Stepwise design of an antibody Fv against a Bacillus MaoC-like domain-containing protein

Target sequence: MKTIEFIISEADIEAFAHVSGDFNPVHLDQEYAKVHGFPNRISHGLLTMGKVWSVLSSHFLKPNDLPYSYEMKFIAPVFVGDTVTLSINHVGDKWTIKGVCAKKPIINATILIKQ

Starting Fv, with VH and VL each numbered sequentially: VH: QVQLVQSGAEVKKPGSSVKVSCKASGGNIKYLALGWVRQAPGQGLEWVGSVFINYGHTNYARKFQGRVTITADKSSNIAYMELTSLRFEDTAVYYCARKEHGYNYEIGLDYSYFSDVWGQGTTVTVSS VL: QSALTQPPSASGSPGQSVTISCTGTYNDVFTYGYVSWYQQHAGKVPKLMIFEVSKRPSGVPDRFSGSKSGNTASLTVSGLQAEDEADYYCSSPAGGPNSLVFGGGTKLTVL

Folding the sequences together gives this model.
């Protein structure tokens, strides 16, 4: 069993908006997010997936490990400034990642990796 | 509240181009997205494309790719839609409208729709 | 052809209910997206009646309701009134979250 954390920062959101072209204000403007029923700006779903991959690959994978499938279930929104704690387990090719924020589930991911 | 005022009617020849403007004023325009919707006489609504004013990022309907260019001047809050190689079937009223953006966290994706804020329309007639 | 198919017409008598359908012509159009509905009276700009499948903007009467089941979205107009006679369009971000398509429209006649 392995655990690690990451944060979605304001800088991350701004950079991802420019890279992806996704300028939906629900990600960028706190008042817009509140009007749309969220307490804070939300991470783009793909940014969250990218952060999970970044943490997994940099801490647990070798250069020759080859991913061939990545699926994520979004359970709850991930907000800017939240600390996401990942619990990581793997059996064979299958890596199972559970993400929580303040002990509440926010994502589940399955990544298939050939070693 | 945001208000949208469009440029006046245009009469154009086939093969030429038209550029329609849409000026946004009032309200909070910081993250304003504008979409273009056309309606030929007696026909339905047809999305043409959209732009985020402050960032200039555009999305085009597949039918119009290669013939349409949407731009924005964020200093004046004016969006432009230019349609080239005009055909008779491009005769339509061209609307700009405020495009709202929401988020469906269950699938991790954005969605959009047009608000009640529409320009008055610009009639473009393509005639020989 | 639009990715969204609507019946070209619908009708009902005053006080009745009418339902207008919007069906995706390609796989799973509404699996990943929301639908919105627009009312357009002749010579007027369209008006948003429903967004996010079933939500009404302020000022839209609750006799307008929306729903979705499988690959079909529905707009129901109950307590039909003469002023409900208009064209109705569905719309969805089919083809991606920043894109939009409209259905072909349904002319609602109040008999």
């Amino acid at each position: 069993m392995k655990t690690i954390e990451f944060i979605i920062s304001e800088a991350d959101i701004e950079a991802f908006a420019h890279v992806s072209g996704d300028f939906n204000p629900v990600h960028l403007d706190q008042e817009y997010a509140k009007v749309h029923g969220f307490p804070n700006r939300i991470s783009h779903g793909l940014l969250t997936m990218g952060k999970v991959w970044s943490v997994l690959s940099s801490h647990f994978l070798k250069p020759n490990d080859l991913p061939y499938s990545y699926e994520m279930k979004f359970i709850a929104p991930v907000f800017v400034g939240d600390t996401v704690t990942l619990s990581i387990n793997h059996v064979g090719d299958k890596w199972t990642i559970k993400g929580v924020c303040a002990k509440k589930p926010i994502i589940n991911a399955t990544i298939l990796i050939k070693q | 509240q945001v208000q949208l005022v469009q440029s006046g009617a245009e009469v154009k020849k086939p093969g030429s181009s038209v550029k329609v403007s849409c000026k946004a004023s009032g309200g909070n325009i910081k993250y304003l997205a504008l979409g273009w919707v056309r309606q030929a006489p007696g026909q339905g609504l047809e999305w043409v494309g959209s732009v985020f004013i402050n960032y200039g990022h555009t999305n085009y309907a597949r039918k119009f790719q290669g013939r349409v260019t949407i731009t924005a001047d964020k200093s004046s809050n004016i969006a432009y839609m230019e349609l080239t190689s005009l055909r008779f079937e491009d005769t339509a009223v061209y609307y700009c409208a405020r495009k709202e953006h929401g988020y469906n966290y269950e699938i991790g994706l954005d969605y959009s729709y047009f608000s009640d804020v529409w320009g008055q329309g610009t009639t473009v007639t393509v005639s020989s | 052809q639009s990715a969204l198919t609507q019946p070209p017409s619908a009708s009902g008598s005053p006080g009745q209910s009418v339902t207008i359908s919007c069906t995706g012509t390609y796989n799973d159009v509404f699996t990943y997206g929301y639908v919105s509905w627009y009312q357009q009276h002749a010579g007027k700009v369209p008006k948003l009646m429903i967004f996010e499948v079933s939500k009404r903007p302020s000022g839209v009467p609750d006799r307008f309701s929306g729903s979705k089941s499988g690959n079909t979205a529905s707009l129901t107009v109950s307590g039909l009134q003469a002023e409900d006679e208009a064209d109705y369009y569905c719309s969805s971000p089919a083809g991606g979250p920043n894109s939009l398509v409209f259905g072909g429209g349904t002319k609602l006649t109040v008999l």

All structures and binding outcomes here were computed by a predictive model, and none was measured in an assay.

Step 1. The starting Fv was the first template, meaning the best design so far. VH Y105F removed the hydroxyl from a CDR-H3 tyrosine that lay against target Ile75, Ala76 and Pro77. Against the template, the swap was predicted to leave binding about unchanged, and it was not kept. The new ring held Ala76 and Pro77 but lost Ile75, while VH Lys30 gained a salt bridge to target Asp29. The hydroxyl seemed dispensable beside this nonpolar patch.

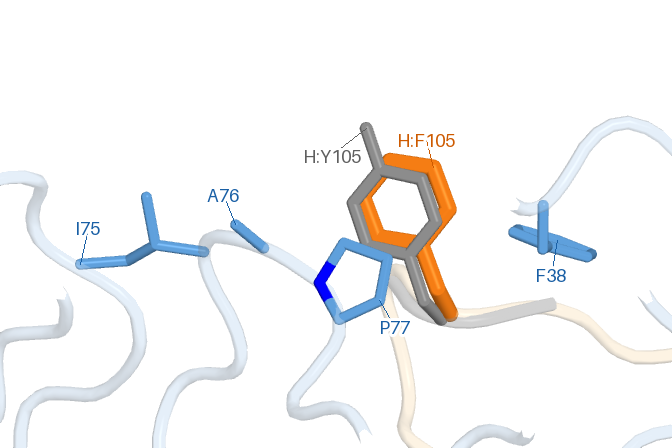
VH Y105F beside target Ile75, Ala76 and Pro77, with the old side chain gray, the new one orange and target residues blue. Dashes in these pictures mark polar contacts in a single prediction; a bond that most other predictions lack is treated as absent in the text.

Step 2. VH H57V/Y103R/Y105D replaced His57, which touched target Gly21 and Phe23, along with Tyr105 and Tyr103. The latter contacted target Val26, His27 and Ile42 and hydrogen-bonded to the Ser43 and Gly45 backbone. The change hurt predicted binding badly and was discarded. The model could not place the Fv reliably, so no new contacts could be read. Charges facing largely nonpolar surfaces may have been costly, but no swap was isolated.

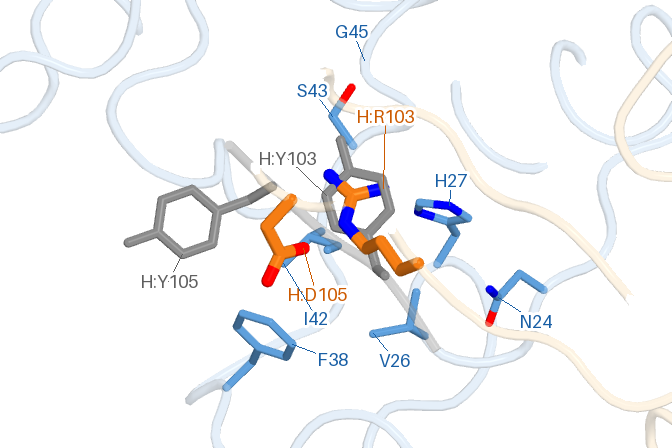
VH Y103R/Y105D with target Val26, His27, Ile42, Ser43 and Gly45.

Step 3. VH I107L/D110S altered two CDR-H3 residues. Ile107 grazed target Phe74, and Asp110 hydrogen-bonded to target Asn24 and His27 while sitting near Asp22. Benchmarked against the template, the variant ranked higher for predicted binding and replaced it. Leu107 still only grazed Phe74, Ser110 hydrogen-bonded to Asp22 and Asn24, and VH Tyr55 reached target His18. Relieving repulsion between the aspartates was a plausible reason, although the swaps were not separated.

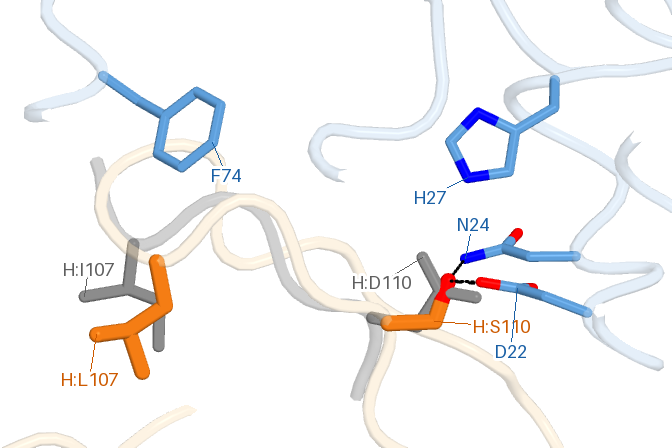
VH I107L/D110S with target Asp22, Asn24, His27 and Phe74.

Step 4. VH Y105F was applied to the new template, where Tyr105 still met target Ile75, Ala76 and Pro77. With this swap, computed binding came out stronger, and it was carried forward. Phe105 kept those contacts and added target Phe74, although VH Tyr103 lost its bond to the target Ser43 backbone. The ring probably settled more fully into the nonpolar patch. Comparison with step 1 showed that a swap's effect could depend on its background.

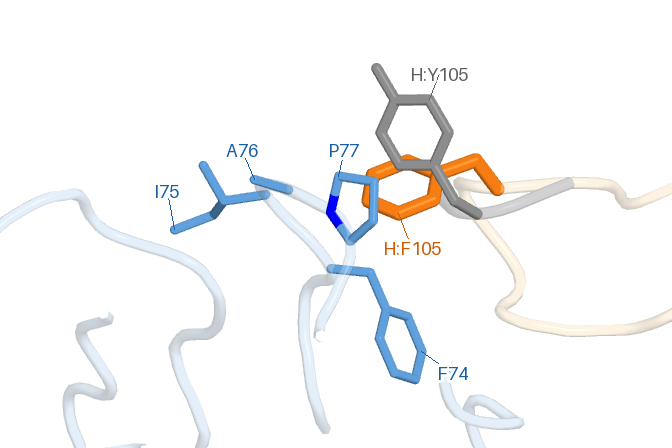
VH Y105F with target Phe74, Ile75, Ala76 and Pro77.

Step 5. VH Y103P replaced the tyrosine that rested against target His27 and Ile42 and bonded to the Gly45 backbone. From what the model said, the swap likely diminished binding greatly, so the template stood. Proline touched target Val26, Phe38 and Ile42, but lost His27 and the hydrogen bond. It probably lacked the reach of the aromatic ring, and its restricted backbone may have distorted CDR-H3.

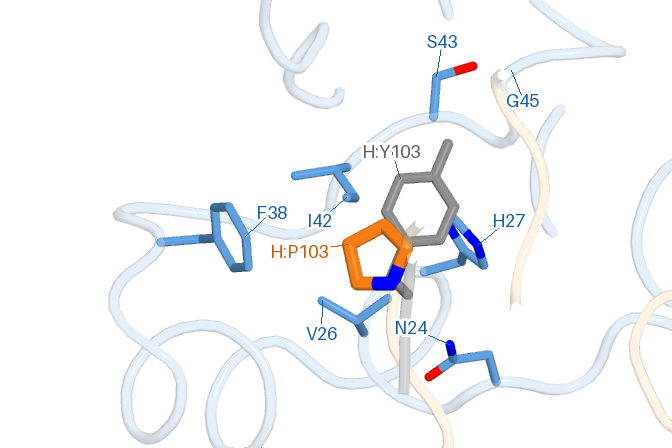
VH Y103P with target Val26, His27, Phe38, Ile42 and Gly45.

Step 6. VH F105G/L107I removed the ring covering target Phe74 through Pro77 and restored isoleucine at the edge of Phe74. The predicted effect on target engagement was a large reduction, and both swaps were dropped. Gly105 and Ile107 each only brushed Phe74, and VH Tyr103 lost its bond to target Gly45. Uncovering the nonpolar patch was the likelier cause, since contact at VH 107 hardly changed.

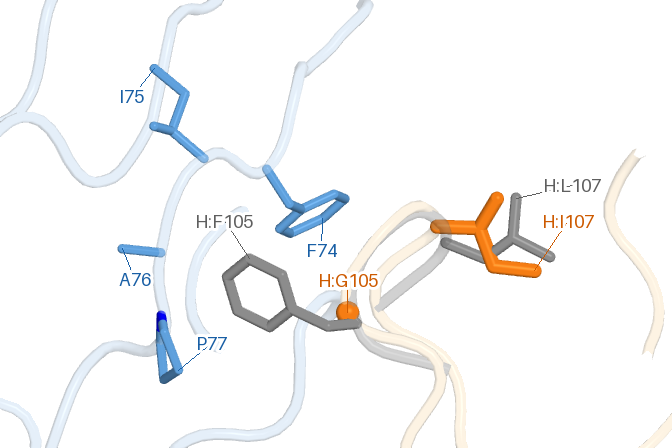
VH F105G/L107I with target Phe74, Ile75, Ala76 and Pro77.

Step 7. VH Y31F/Y55Q/G108N touched every VH CDR. Tyr31 lay on target Pro25, Leu28 and Asp29, bonding to the Leu28 backbone. Tyr55 met target His18 and Phe23, and Gly108 shared a backbone hydrogen bond with target Gly45. The swaps were predicted to leave a far poorer binder than the template and were rejected. Phe31 lost the hydrogen bond, and Gln55 lost His18. Asn108 still bonded to Gly45 and reached target Phe74, but VH Ser110 lost a bond to target His27. Lost contacts or crowding of CDR-H3 could have been responsible.

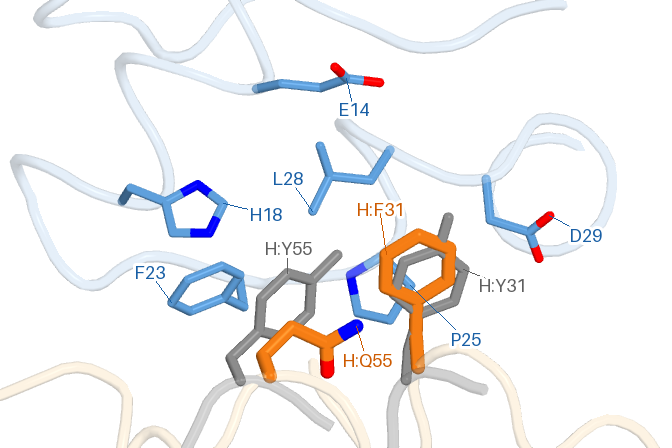
VH Y31F/Y55Q with target His18, Phe23, Pro25, Leu28 and Asp29.

Step 8. VH I29F enlarged a CDR-H1 residue that had no lasting contact with the target. The change was about neutral for modelled binding and was not adopted. Phenylalanine made no lasting contact either, which probably explained the indifference.

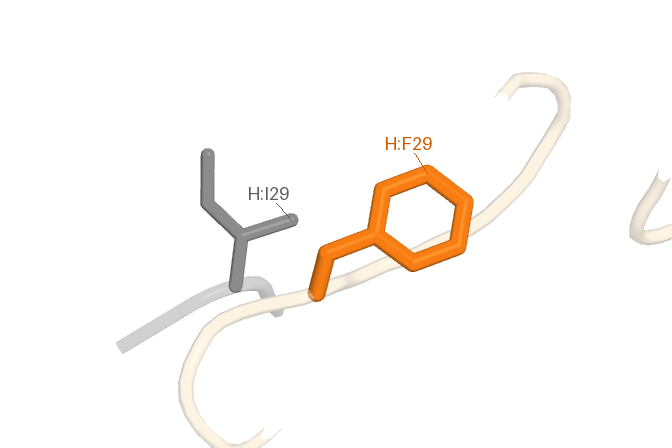
VH I29F, with no target residue near enough to be drawn.

Step 9. VH F52M/F105V replaced the CDR-H2 ring on target Phe23 and the CDR-H3 ring on target Phe74 through Pro77. The variant ranked below the template for predicted binding and was set aside. Met52 retained Phe23, while Val105 held only Ala76 and Pro77. Short, β-branched valine may have fitted that patch poorly, but methionine could also have contributed.

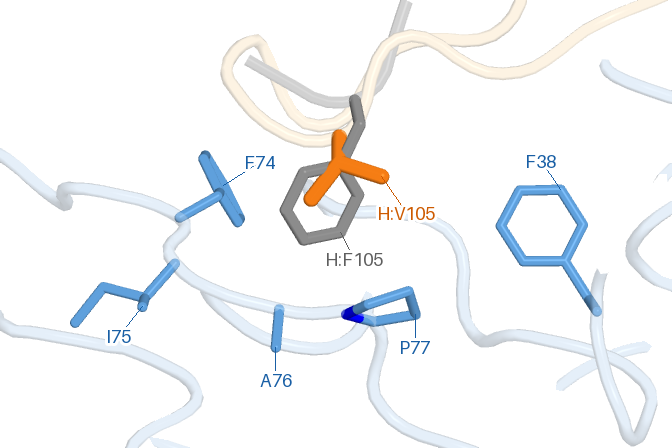
VH F105V with target Phe74, Ile75, Ala76 and Pro77.

Step 10. VH Y31K/Y55E/L109V replaced Tyr31 on target Pro25, Leu28 and Asp29, Tyr55 on target His18 and Phe23, and Leu109 on target Leu46. Computed binding came out weaker than for the template, which was retained. Lys31 only skimmed Pro25 and Asp29, forming no salt bridge. Glu55 lost His18, and Val109 left the target. Flexible charged chains were probably poor substitutes for broad rings, though the loss could not be apportioned.

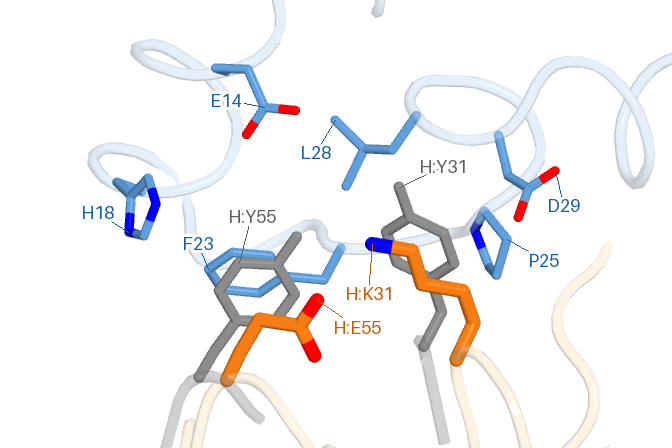
VH Y31K/Y55E with target His18, Phe23, Pro25, Leu28 and Asp29.

Step 11. VH E100F/H101A altered the CDR-H3 residues that hydrogen-bonded to target Tyr32, Glu100 through its side chain and His101 through its backbone. His101 also touched target Asn24. According to the model, the pair likely diminished binding, and it was not kept. Ala101 preserved the histidine's contacts, but Phe100 made no lasting ones, and VL Asn98 lost a bond to the target Gly21 backbone. The missing polar contacts offered a possible explanation.

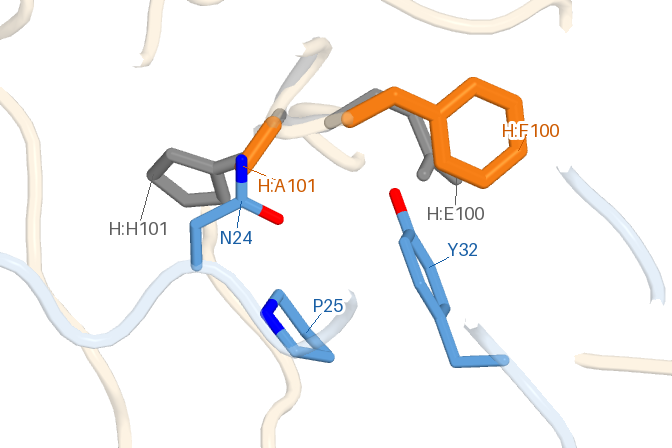
VH E100F/H101A with target Asn24, Pro25 and Tyr32.

Step 12. VH H57Y/L109T changed the residue against target Gly21 and Phe23 and the one against target Leu46. Predicted engagement was comparable to that of the template, which stayed. Tyr57 made the same contacts as histidine. Thr109 left Leu46 and just grazed target Asp22, and VH Tyr103 lost its bond to target Gly45. Neither lost contact appeared essential, unless Tyr57 compensated.

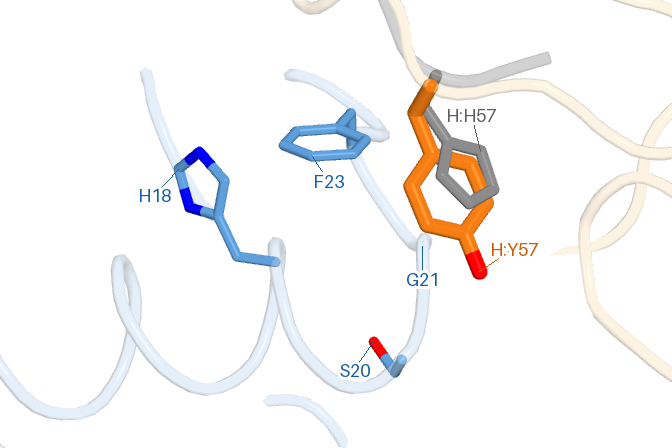
VH H57Y with target His18, Ser20, Gly21 and Phe23.

Step 13. VH F52L/G102T/F105G replaced Phe52 on target Phe23, Gly102, whose backbone bonded to target Asn24, and Phe105 on target Phe74 through Pro77. Against the template, the swaps were predicted to leave a much poorer binder and were discarded. Leu52 and Thr102 preserved their predecessors' contacts, whereas Gly105 only brushed Phe74. VH Tyr103 again lost its bond to target Gly45. The resemblance to step 6 pointed toward the missing side chain at VH 105.

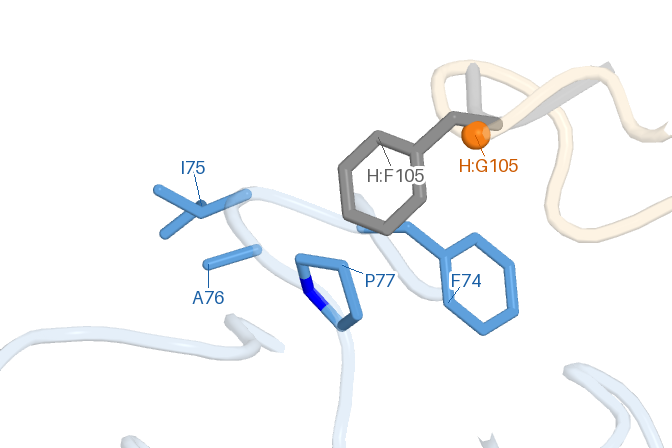
VH F105G with target Phe74, Ile75, Ala76 and Pro77.

Step 14. VH L109Q/S110L was combined with VL N98D. VH Leu109 touched target Leu46, VH Ser110 bonded to target Asp22, Asn24 and His27, and VL Asn98 bonded to the target Gly21 backbone. The change was roughly neutral for predicted binding and was not carried forward. The pose shifted, taking VH Tyr31 over to target Glu31, Tyr32 and His36. VH Gln109 left the target, while VH Leu110 nestled among target Asn24, Val26, His27, Phe38 and Ile42. That nonpolar contact may have offset the lost bonds and the placement of VL Asp98 near the like-charged Asp22.

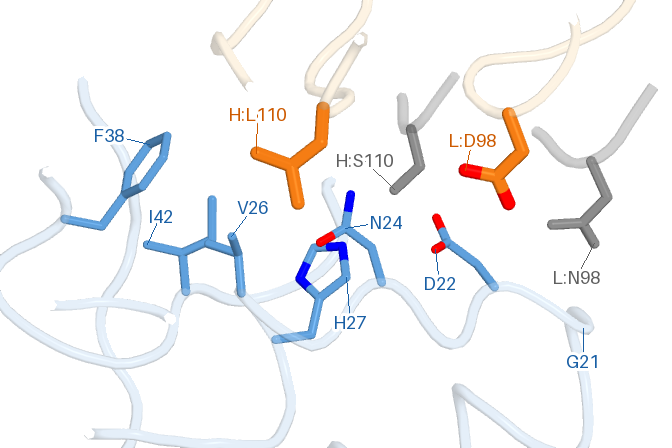
VH S110L and VL N98D with target Gly21, Asp22, Asn24, Val26, His27, Phe38 and Ile42.

Step 15. VH H101D/L107S replaced His101, which touched target Asn24 and bonded to Tyr32, and Leu107 at the fringe of target Phe74. The variant ranked far below the template for computed binding and was dropped. Asp101 kept the backbone bond but lost Asn24, and Ser107 still grazed Phe74. VH Tyr31 lost target Pro25 and Leu28, and VH His57 lost target Gly21. The new charge may have unsettled neighboring loops, although Ser107 could not be excluded.

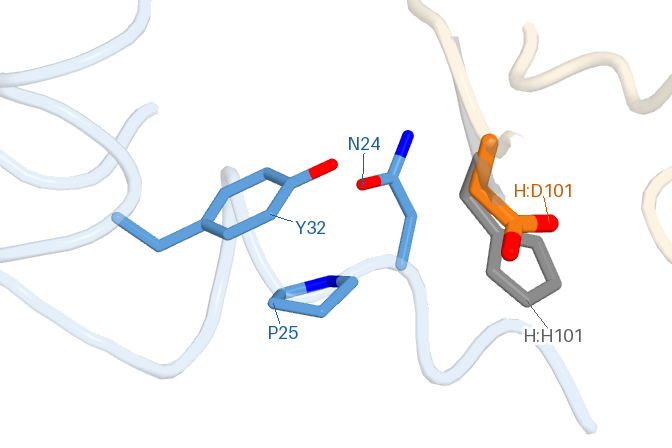
VH H101D with target Asn24, Pro25 and Tyr32.

Step 16. VH I29F/F52T/F105L changed Ile29, which lacked lasting target contact, Phe52 on target Phe23, and Phe105 on target Phe74 through Pro77. With these swaps, predicted binding came out stronger than for the template, and all were carried forward. Phe29 stayed off the target, Thr52 kept Phe23, and Leu105 held only Ala76 and Pro77, as valine had in step 9. The contacts did not explain the gain, and no single swap could be credited.

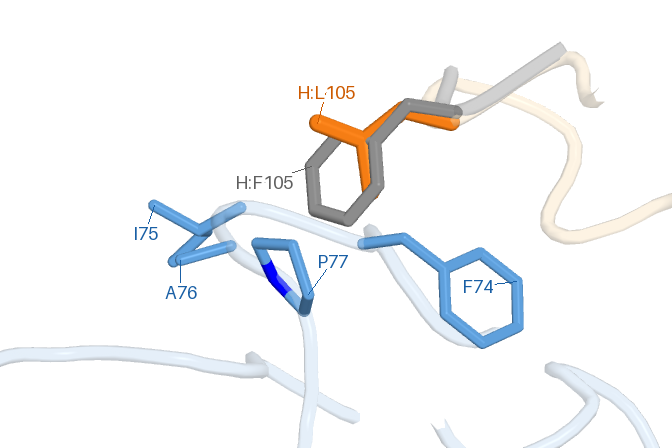
VH F105L with target Phe74, Ile75, Ala76 and Pro77.

Step 17. VH Y55I/G102Q replaced the ring on target His18 and Phe23 and the glycine whose backbone bonded to target Asn24. From what the model said, the swaps likely diminished binding sharply, and they were rejected. Gln102 lost the bond and only skimmed target Asn24, Val26 and His36. Ile55 moved to target Pro25, Leu28 and Asp29, which VH Tyr31 vacated. Bulk at VH 102 or the lost ring may have pushed the Fv out of register.

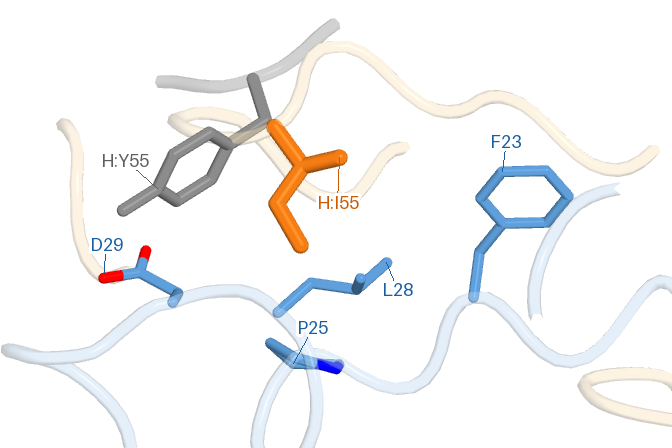
VH Y55I with target Phe23, Pro25, Leu28 and Asp29, the old binder laid onto the new pose.

The best design overall came from step 16 and carried VH I29F/F52T/Y105L/I107L/D110S. It was predicted to bind far better than the starting Fv, with a confidently modelled interface.

Final Fv: VH: QVQLVQSGAEVKKPGSSVKVSCKASGGNFKYLALGWVRQAPGQGLEWVGSVTINYGHTNYARKFQGRVTITADKSSNIAYMELTSLRFEDTAVYYCARKEHGYNLELGLSYSYFSDVWGQGTTVTVSS VL: QSALTQPPSASGSPGQSVTISCTGTYNDVFTYGYVSWYQQHAGKVPKLMIFEVSKRPSGVPDRFSGSKSGNTASLTVSGLQAEDEADYYCSSPAGGPNSLVFGGGTKLTVL

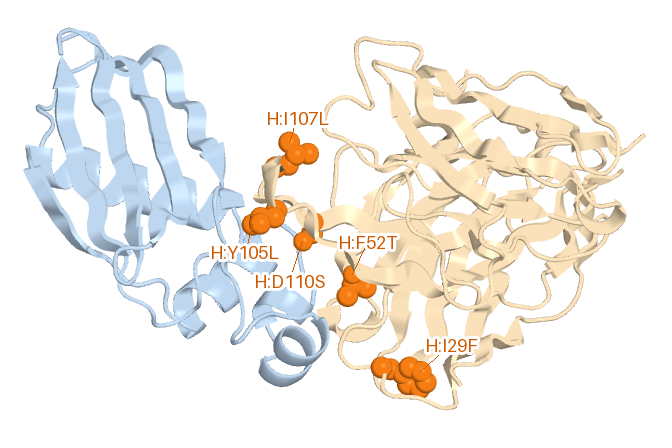
The whole final complex, with the target pale blue, the binder pale orange and side chains that differ from the start as orange spheres.

The predictions favored an interface built around CDR-H3. The clearest preference was for tyrosine over proline at VH 103, against target Val26, His27 and Ile42. VH 105 suited a sizable nonpolar side chain, phenylalanine or leucine, over target Ala76 and Pro77. VH 110 suited an uncharged residue near target Asp22, with serine bonding to Asp22, Asn24 and His27. The best design also kept VH His101 against target Asn24, and glycines at VH 102 and 108 for backbone bonds to target Asn24 and Gly45.

Around this core, the predictions favored keeping VH Tyr31 on target Pro25, Leu28 and Asp29, and VH Tyr55 on target His18 and Phe23. VH 52 needed no ring to contact Phe23, VH 57 accepted histidine or tyrosine, and VH 29 and 109 appeared tolerant. Besides proline at VH 103, the choices to avoid were glycine at VH 105, charges in place of the contacting rings, and larger residues at the bonding glycines, although these last warnings rested on combined swaps.